Designing a minibinder against ribonuclease P protein

The target is the ribonuclease P protein component from the Parcubacteria group.

Target sequence: MFKKSERVTKREFTDFFATGKRHHFPLCSIITLPFPKRKVAVVVSKKVVKSAVKRNLIKRRVFAVLHNELSSSNYKGVLLVIVKPAFATLSRKQAAEEFRSIIAQVIKSA

Starting binder: QRRISERDWRRFERRVLRRLGKPPESYFEKYGGEEAAARKAAEEFDVDFDEDDEGESEEETIRLYLTLALYALLEAAQ

A model of the two together, with the target as the first chain:
């Protein structure tokens, strides 16, 4: 679970989005920015799934993968995730595995 | 601590709209203004801001959703 201080605020989001490095993948877009501590946000479009309950489930799964990968690598920095509709075309297991691989790749290149 | 200024945000907005071939000064007016464009984006995107965003101004919230609206345009142009 990310702490409150590790969540991106509304004020911060625009600055991080406008100035960060963009990473484009079929399942998601990721924005990274050097920062002294980890700061995360997850965005899910209704185009991914119309149900708010299901979008909340997707956000929880994405946050869980992020927490595991960022913690195991001791990653510091901003990481914004924007989930794309292709995420919903995969099984839960496939999506989690592919997203984990994406995060591992992004951490190394960030 | 870096914070986006109005000038920096307008520079970002112009850069996005230029990439899309749209005139920046009239873009949001075709959707009924910035507030209307932000409201549309808020209906489309589910962002994980919890109650910890207490005290954020309505202007900051509008700016957030305008940023997501611009992102959606960039993605559609790809």
């Amino acid at each position: 679970m990310f702490k409150k201080s590790e969540r991106v605020t509304k004020r911060e989001f625009t600055d991080f989005f406008a100035t960060g490095k963009r990473h484009h993948f079929p399942l998601c877009s990721i924005i990274t920015l050097p920062f002294p501590k980890r700061k995360v946000a997850v965005v899910v479009s209704k185009k991914v799934v119309k149900s708010a309950v299901k979008r909340n489930l997707i956000k929880r799964r994405v946050f869980a993968v992020l927490h595991n990968e960022l913690s195991s690598s001791n990653y510091k920095g901003v990481l914004l995730v924007i989930v794309k509709p292709a995420f919903a075309t995969l099984s839960r297991k496939q999506a989690a595995e592919e997203f984990r691989s994406i995060i591992a790749q992004v951490i190394k290149s960030a | 601590q870096r914070r986006i200024s109005e000038r920096d945000w307008r520079r970002f907005e112009r850069r996005v709209l230029r990439r899309l071939g749209k005139p920046p000064e009239s873009y949001f007016e075709k959707y009924g203004g910035e507030e209307a464009a932000a409201r549309k984006a808020a209906e489309e995107f589910d962002v994980d801001f919890d109650e910890d965003d207490e005290g954020e101004s309505e202007e900051e919230t509008i700016r957030l959703y305008l940023t997501l609206a611009l992102y959606a345009l960039l993605e559609a142009a790809q």

All structures and binding changes here are computed rather than measured, and reflect how a prediction model rates each variant's interface.

1. E60D shortens a glutamate in binder helix 4 that forms a salt bridge with target R11. No real change in binding is expected, so the starting design remains the reference. D60 keeps the bridge, which suggests that either acid can reach this arginine.

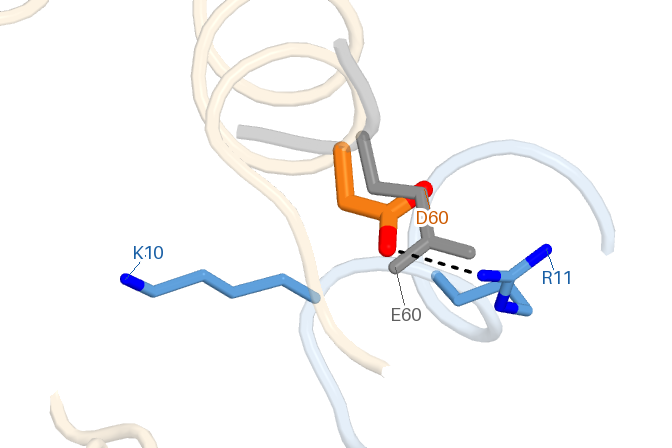
E60D near target K10 and R11, with the old side chain gray, the new one orange and target residues blue. Only one of the repeated predictions is pictured each time, with dashes for its possible hydrogen bonds; the description keeps to bonds found in a majority of the models.

2. D53E/E60K/R63S/L68M changes a loop residue lying against target T9 and K10, plus helix 4 residues touching target R11, T14 and F13, respectively. The set is expected to hurt. The model cannot place this binder reliably, so there are no new contacts to read. Lysine facing target R11 may be repelled, though no edit is isolated.

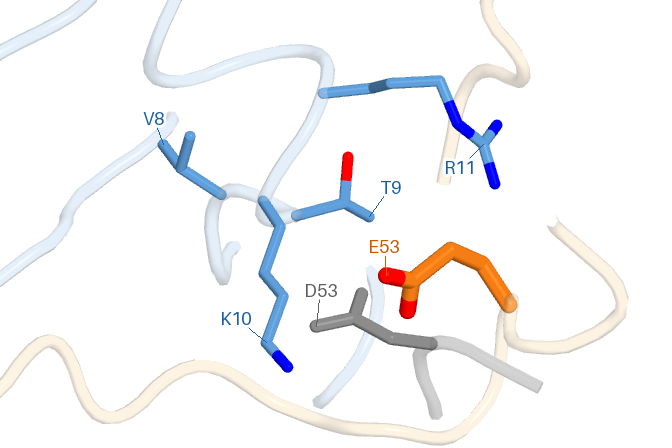
D53E with target V8, T9, K10 and R11.

3. In I4N/D48W/E56W/E60Y, the old isoleucine rests on target T14 and D15, while the acids meet target R7, K10 and R11, respectively. Binder D48 also contacts target F63 and the V42 backbone. These edits are expected to hurt, and the binding mode becomes uncertain. Trading acids for bulky aromatics plausibly spoils the match with this basic surface.

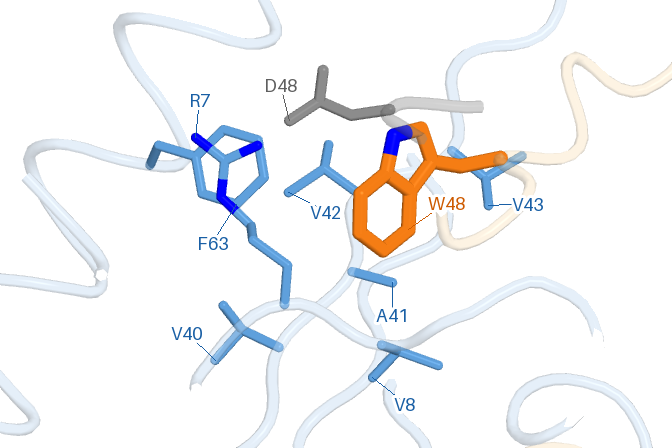
D48W, laid onto the earlier design's pose, with target R7, V8, V40, A41, V42, V43 and F63.

4. F45W/D53P/E60R/L68A alters the binder strand where it meets target V43 and S45, the loop at target T9 and K10, and helix 4 at target R11 and F13. Together they are expected to hurt. No dependable complex emerges. Charge reversal, a stiffened loop and altered hydrophobic packing are all possible causes.

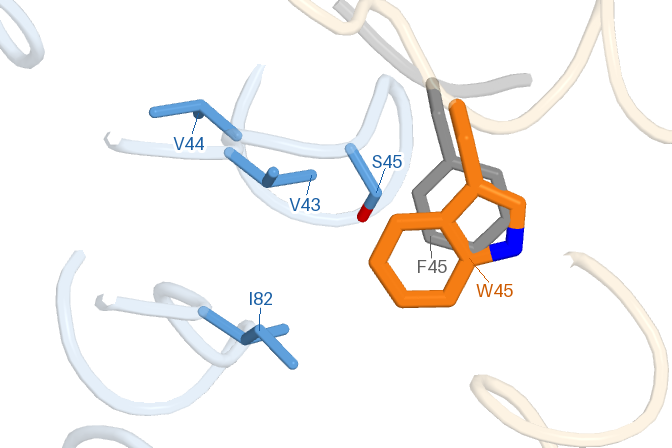
F45W beside target V43, V44, S45 and I82.

5. E75R reverses the charge of a helix 4 residue that only grazes target H24, S29 and K84. On its own, it is expected to hurt, leaving the binder's placement unresolved. The nearby target K84 probably favors an acidic neighbor over another positive charge.

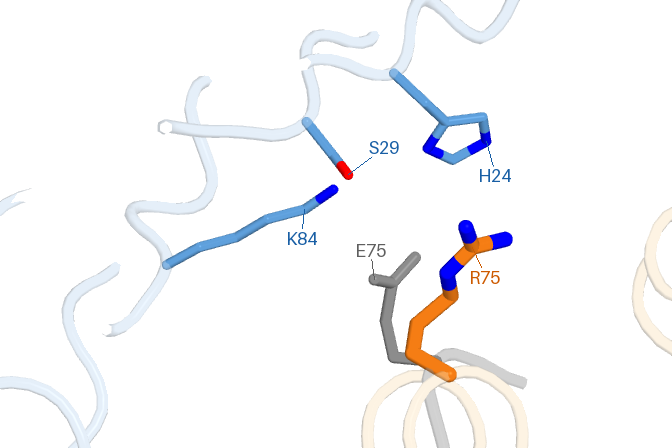
E75R with target H24, S29 and K84.

6. D8I replaces a helix 1 aspartate that has no consistent target contact. The edit is expected to help, and this variant becomes the reference. I8 brushes target A18 and T19, and binder E75 gains a hydrogen bond to target S29, although packing on target V43 and the salt bridge to target R7 drop out. A nonpolar residue may suit this edge, but such light contact hardly explains the gain.

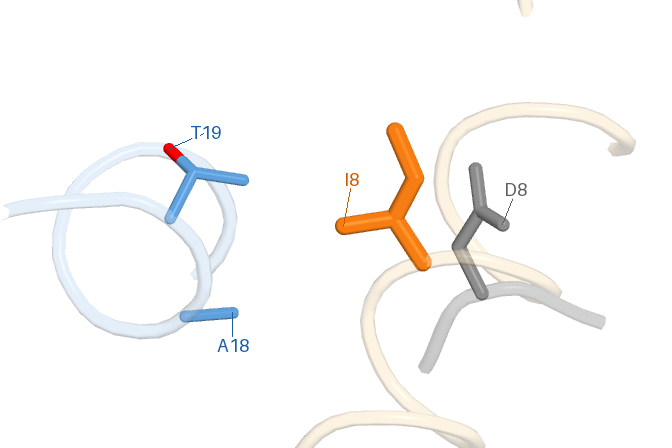
D8I next to target A18 and T19.

7. Y71V removes a helix 4 ring that lies against target F17, S29 and I82 and hydrogen-bonds to that serine. This is expected to hurt badly, and the model finds no convincing arrangement. Valine has neither the reach nor the hydroxyl of tyrosine, and either loss could matter.

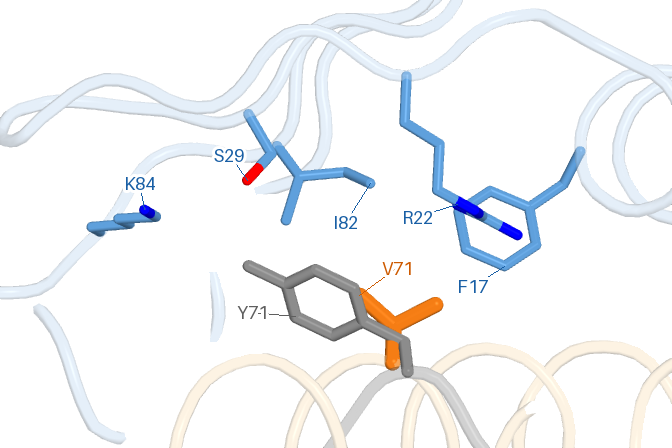
Y71V among target F17, R22, S29, I82 and K84.

8. D50N/D53S/E56D/E60D mostly reworks the binder loop. Beforehand, D50 forms salt bridges with target R7 and K59, D53 skims target T9 and K10, and E56 and E60 pair with target K10 and R11. The combination is expected to help and is carried forward as the reference. N50 hydrogen-bonds to the backbone of target K4 and V8 and nestles against target K4, R7 and T9. D56 touches target T9 and bonds to the K10 backbone, D60 keeps its bridge, and S53 has no lasting contact. Binder T61 also bonds to target K10, and packing on target V43 returns. A better-seated loop seems likely, but the credit belongs to the set.

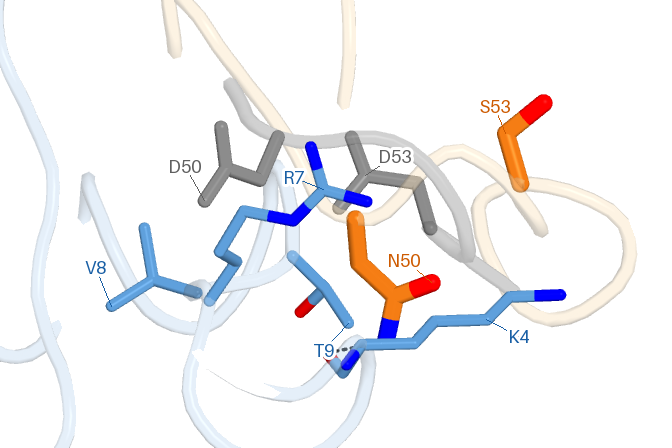
D50N and D53S, with the old binder laid onto the new pose, near target K4, R7, V8 and T9.

9. E43D shortens a helix 3 residue whose backbone hydrogen-bonds to target K46. Predicted binding stays about level, and the edit is not kept. D43 makes the same bond, as one would anticipate for a main-chain contact.

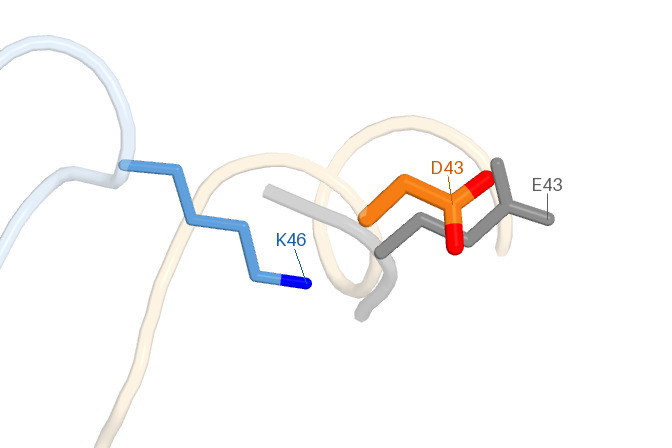
E43D beside target K46.

10. F12D/E43W/D60E/T67Q edits helix 1 where it covers target F17 and A18, along with residues touching target K46, R11 and F17, respectively. It is expected to hurt considerably. W43, E60 and Q67 keep their partners, and Q67 adds target T14, but D12 disengages and binder W9 leaves target T14. Lost aromatic packing is the likeliest cause, though it is not isolated here.

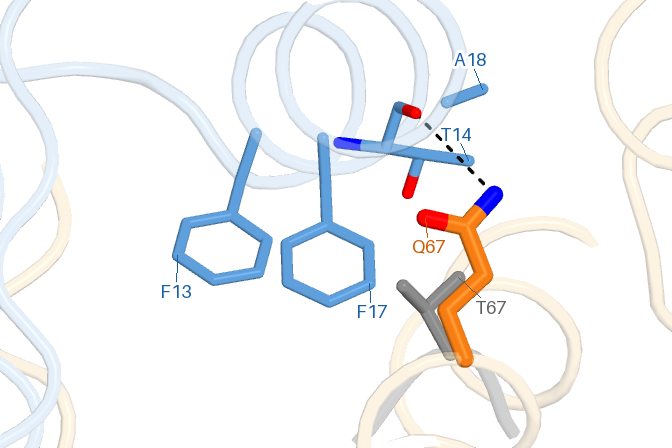
T67Q with target F13, T14, F17 and A18.

11. F12L changes only that phenylalanine over target F17 and A18. This conservative edit is expected to hurt. L12 fails to hold contact, and binder W9 again comes off target T14. Hydrophobicity alone seems insufficient, so the ring's size and shape probably matter.

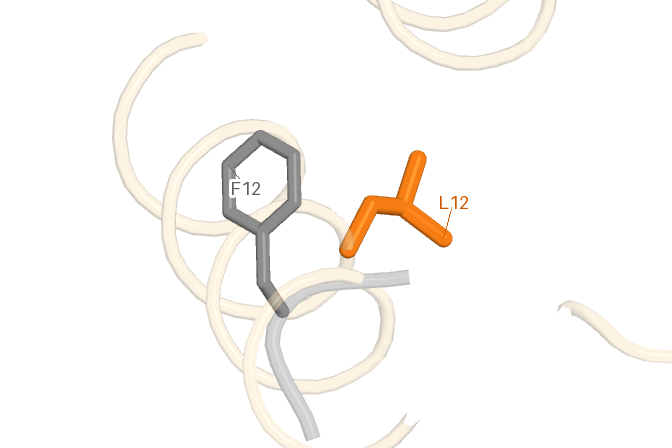
F12L, with the old binder laid onto the new pose and no target residue close enough to draw.

12. E75W replaces a glutamate that, in the current reference, forms a salt bridge with target K84. The swap is expected to hurt a great deal. W75 lies against target K84 and P85, while binder R63 loses target T14. Taken with E75R, this suggests that the negative charge is worth more here than added packing.

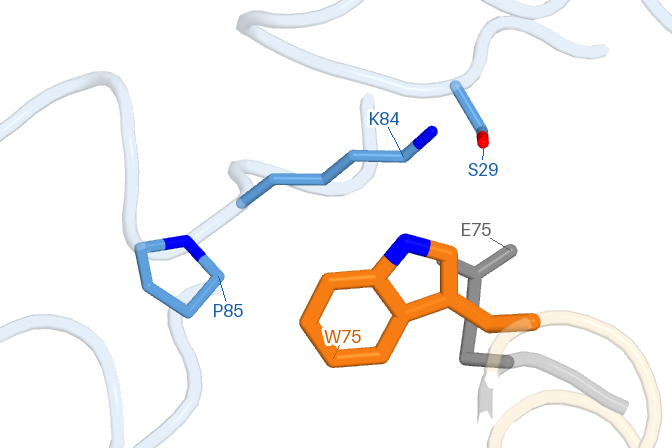
E75W near target S29, K84 and P85.

13. E43H/D48E/D60L/T61I changes the residue bonded to target K46, the acid contacting target R7 and F63, the acid paired with target R11, and a threonine hydrogen-bonded to target K10. Collectively, they are expected to hurt severely. No trustworthy pose results. Placing nonpolar side chains against target K10 and R11 is one plausible reason.

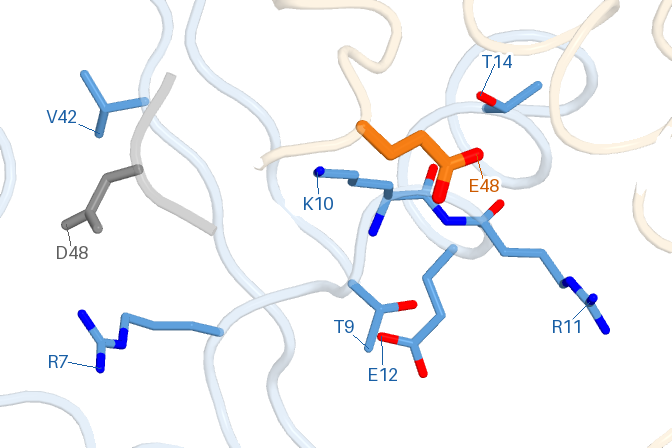
D48E, laid onto the earlier design's pose, with target R7, T9, K10, R11, E12, T14 and V42.

14. Before S5F/F12Y/D52S/L64E, binder S5 hydrogen-bonds to target D15, F12 covers target F17 and A18, D52 pairs with target K4, and L64 meets target K10, F13 and T14. The variant is expected to hurt binding sharply, and its docking is too uncertain to interpret. A charge beside target F13 could be costly, as could the lost polar partners.

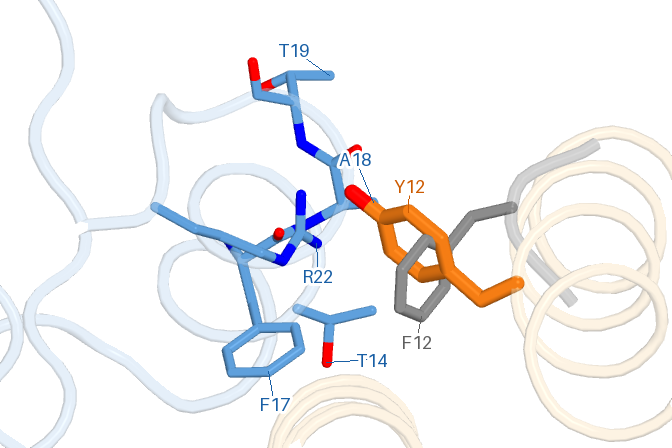
F12Y, laid onto the earlier design's pose, with target T14, F17, A18, T19 and R22.

15. K40R/N50D/D60E/L64F involves a helix 3 lysine with no regular target partner, the asparagine against target K4, R7, V8 and T9, the acid at target R11, and the leucine on target K10 and F13. It is expected to make little difference, so the reference stands. E60 and F64 preserve their contacts, while R40 and D50 hold none. Binder E44 gains a salt bridge to target K47, and binder T61 loses its bond to target K10. Either the asparagine's contacts are dispensable or other changes compensate.

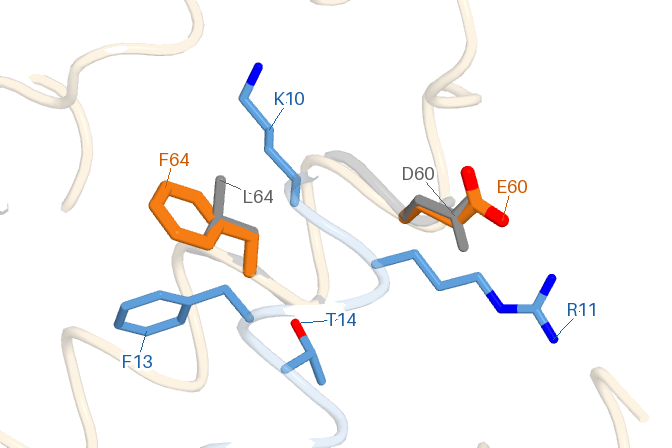
L64F and D60E with target K10, R11, F13 and T14.

16. R2W/E44Q/D48I/N50Y replaces an arginine near the like-charged target R11, a glutamate backbone-bonded to target K46, the aspartate at target R7 and F63, and that same loop asparagine. On balance, this is expected to hurt. W2 reaches target D15, F16, L33 and F35, and Q44 keeps the backbone bond. However, I48 shifts to target K59 and Y50 makes no stable contact. The loop's losses, including the bridge to target R7, may outweigh the new packing.

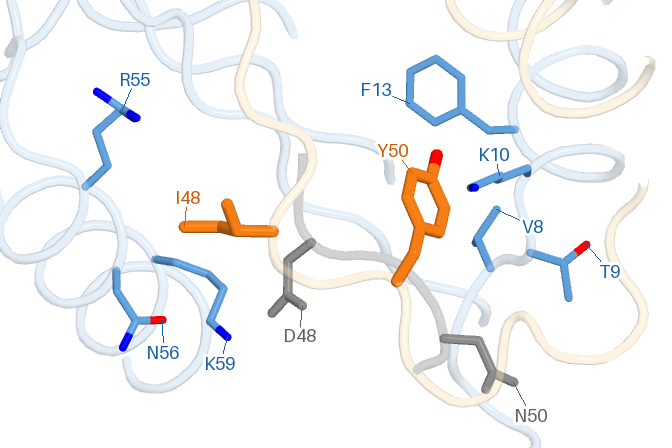
N50Y and D48I, with the old binder laid onto the new pose, near target V8, T9, K10, F13, R55, N56 and K59.

17. L64A trims the helix 4 leucine that touches target K10 and F13 and bonds through its backbone to target T14. The edit is expected to help, making this variant the reference. A64 retains target K10 and T14 but gives up F13, and binder T61 loses its hydrogen bond to target K10. The contacts do not explain the gain. Alanine's preference for helices might contribute, whereas simple crowding is doubtful because phenylalanine is tolerated in variant 15.

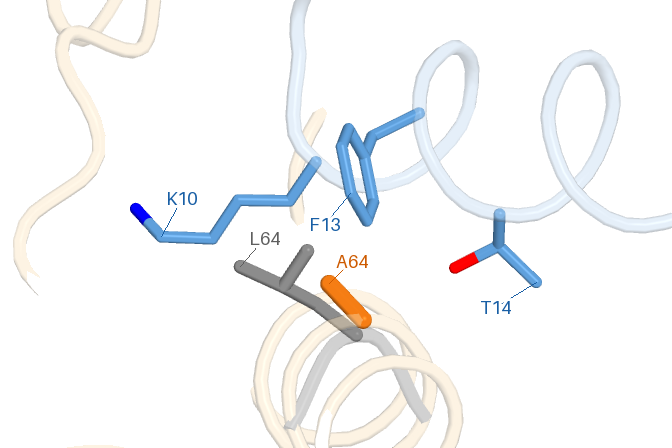
L64A with target K10, F13 and T14.

The best design overall is variant 17, which carries D8I/D50N/D53S/E56D/E60D/L64A. Its interface is confidently modelled, and its predicted binding is far better than the starting design's.

Final sequence: QRRISERIWRRFERRVLRRLGKPPESYFEKYGGEEAAARKAAEEFDVDFNEDSEGDSEEDTIRAYLTLALYALLEAAQ

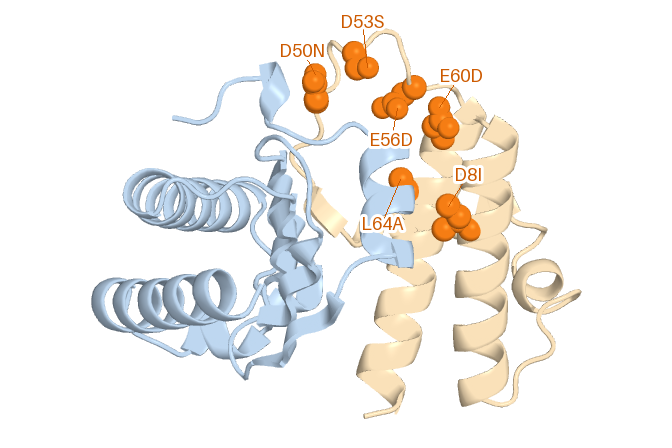
The whole final complex, with the target pale blue, the binder pale orange and side chains that differ from the start as orange spheres.

For this target, the predictions favor aromatic packing around target F17, flanked by acids that meet its basic residues. Single edits support phenylalanine at binder position 12, tyrosine at 71 and glutamate at 75, as well as isoleucine at 8 and alanine at 64. Either acid serves at binder position 60, opposite target R11.

The modelled interface also rests on binder F49 and L68 against target F13, on the binder strand F45 to V47 running along target V43 to S45, and on binder D46, D48 and D52 pairing with target R55, R7 and K4, although none of these is tested alone. In the binder loop, the short polar residues N50, S53 and D56 are favored as a group, alongside D60.

The predictions argue against shrinking the rings at binder positions 12 and 71 or giving up the acid at 75. Less directly, since the evidence comes from combined edits, they also disfavor basic or hydrophobic residues at 60 and bulky hydrophobic replacements for the loop's polar residues.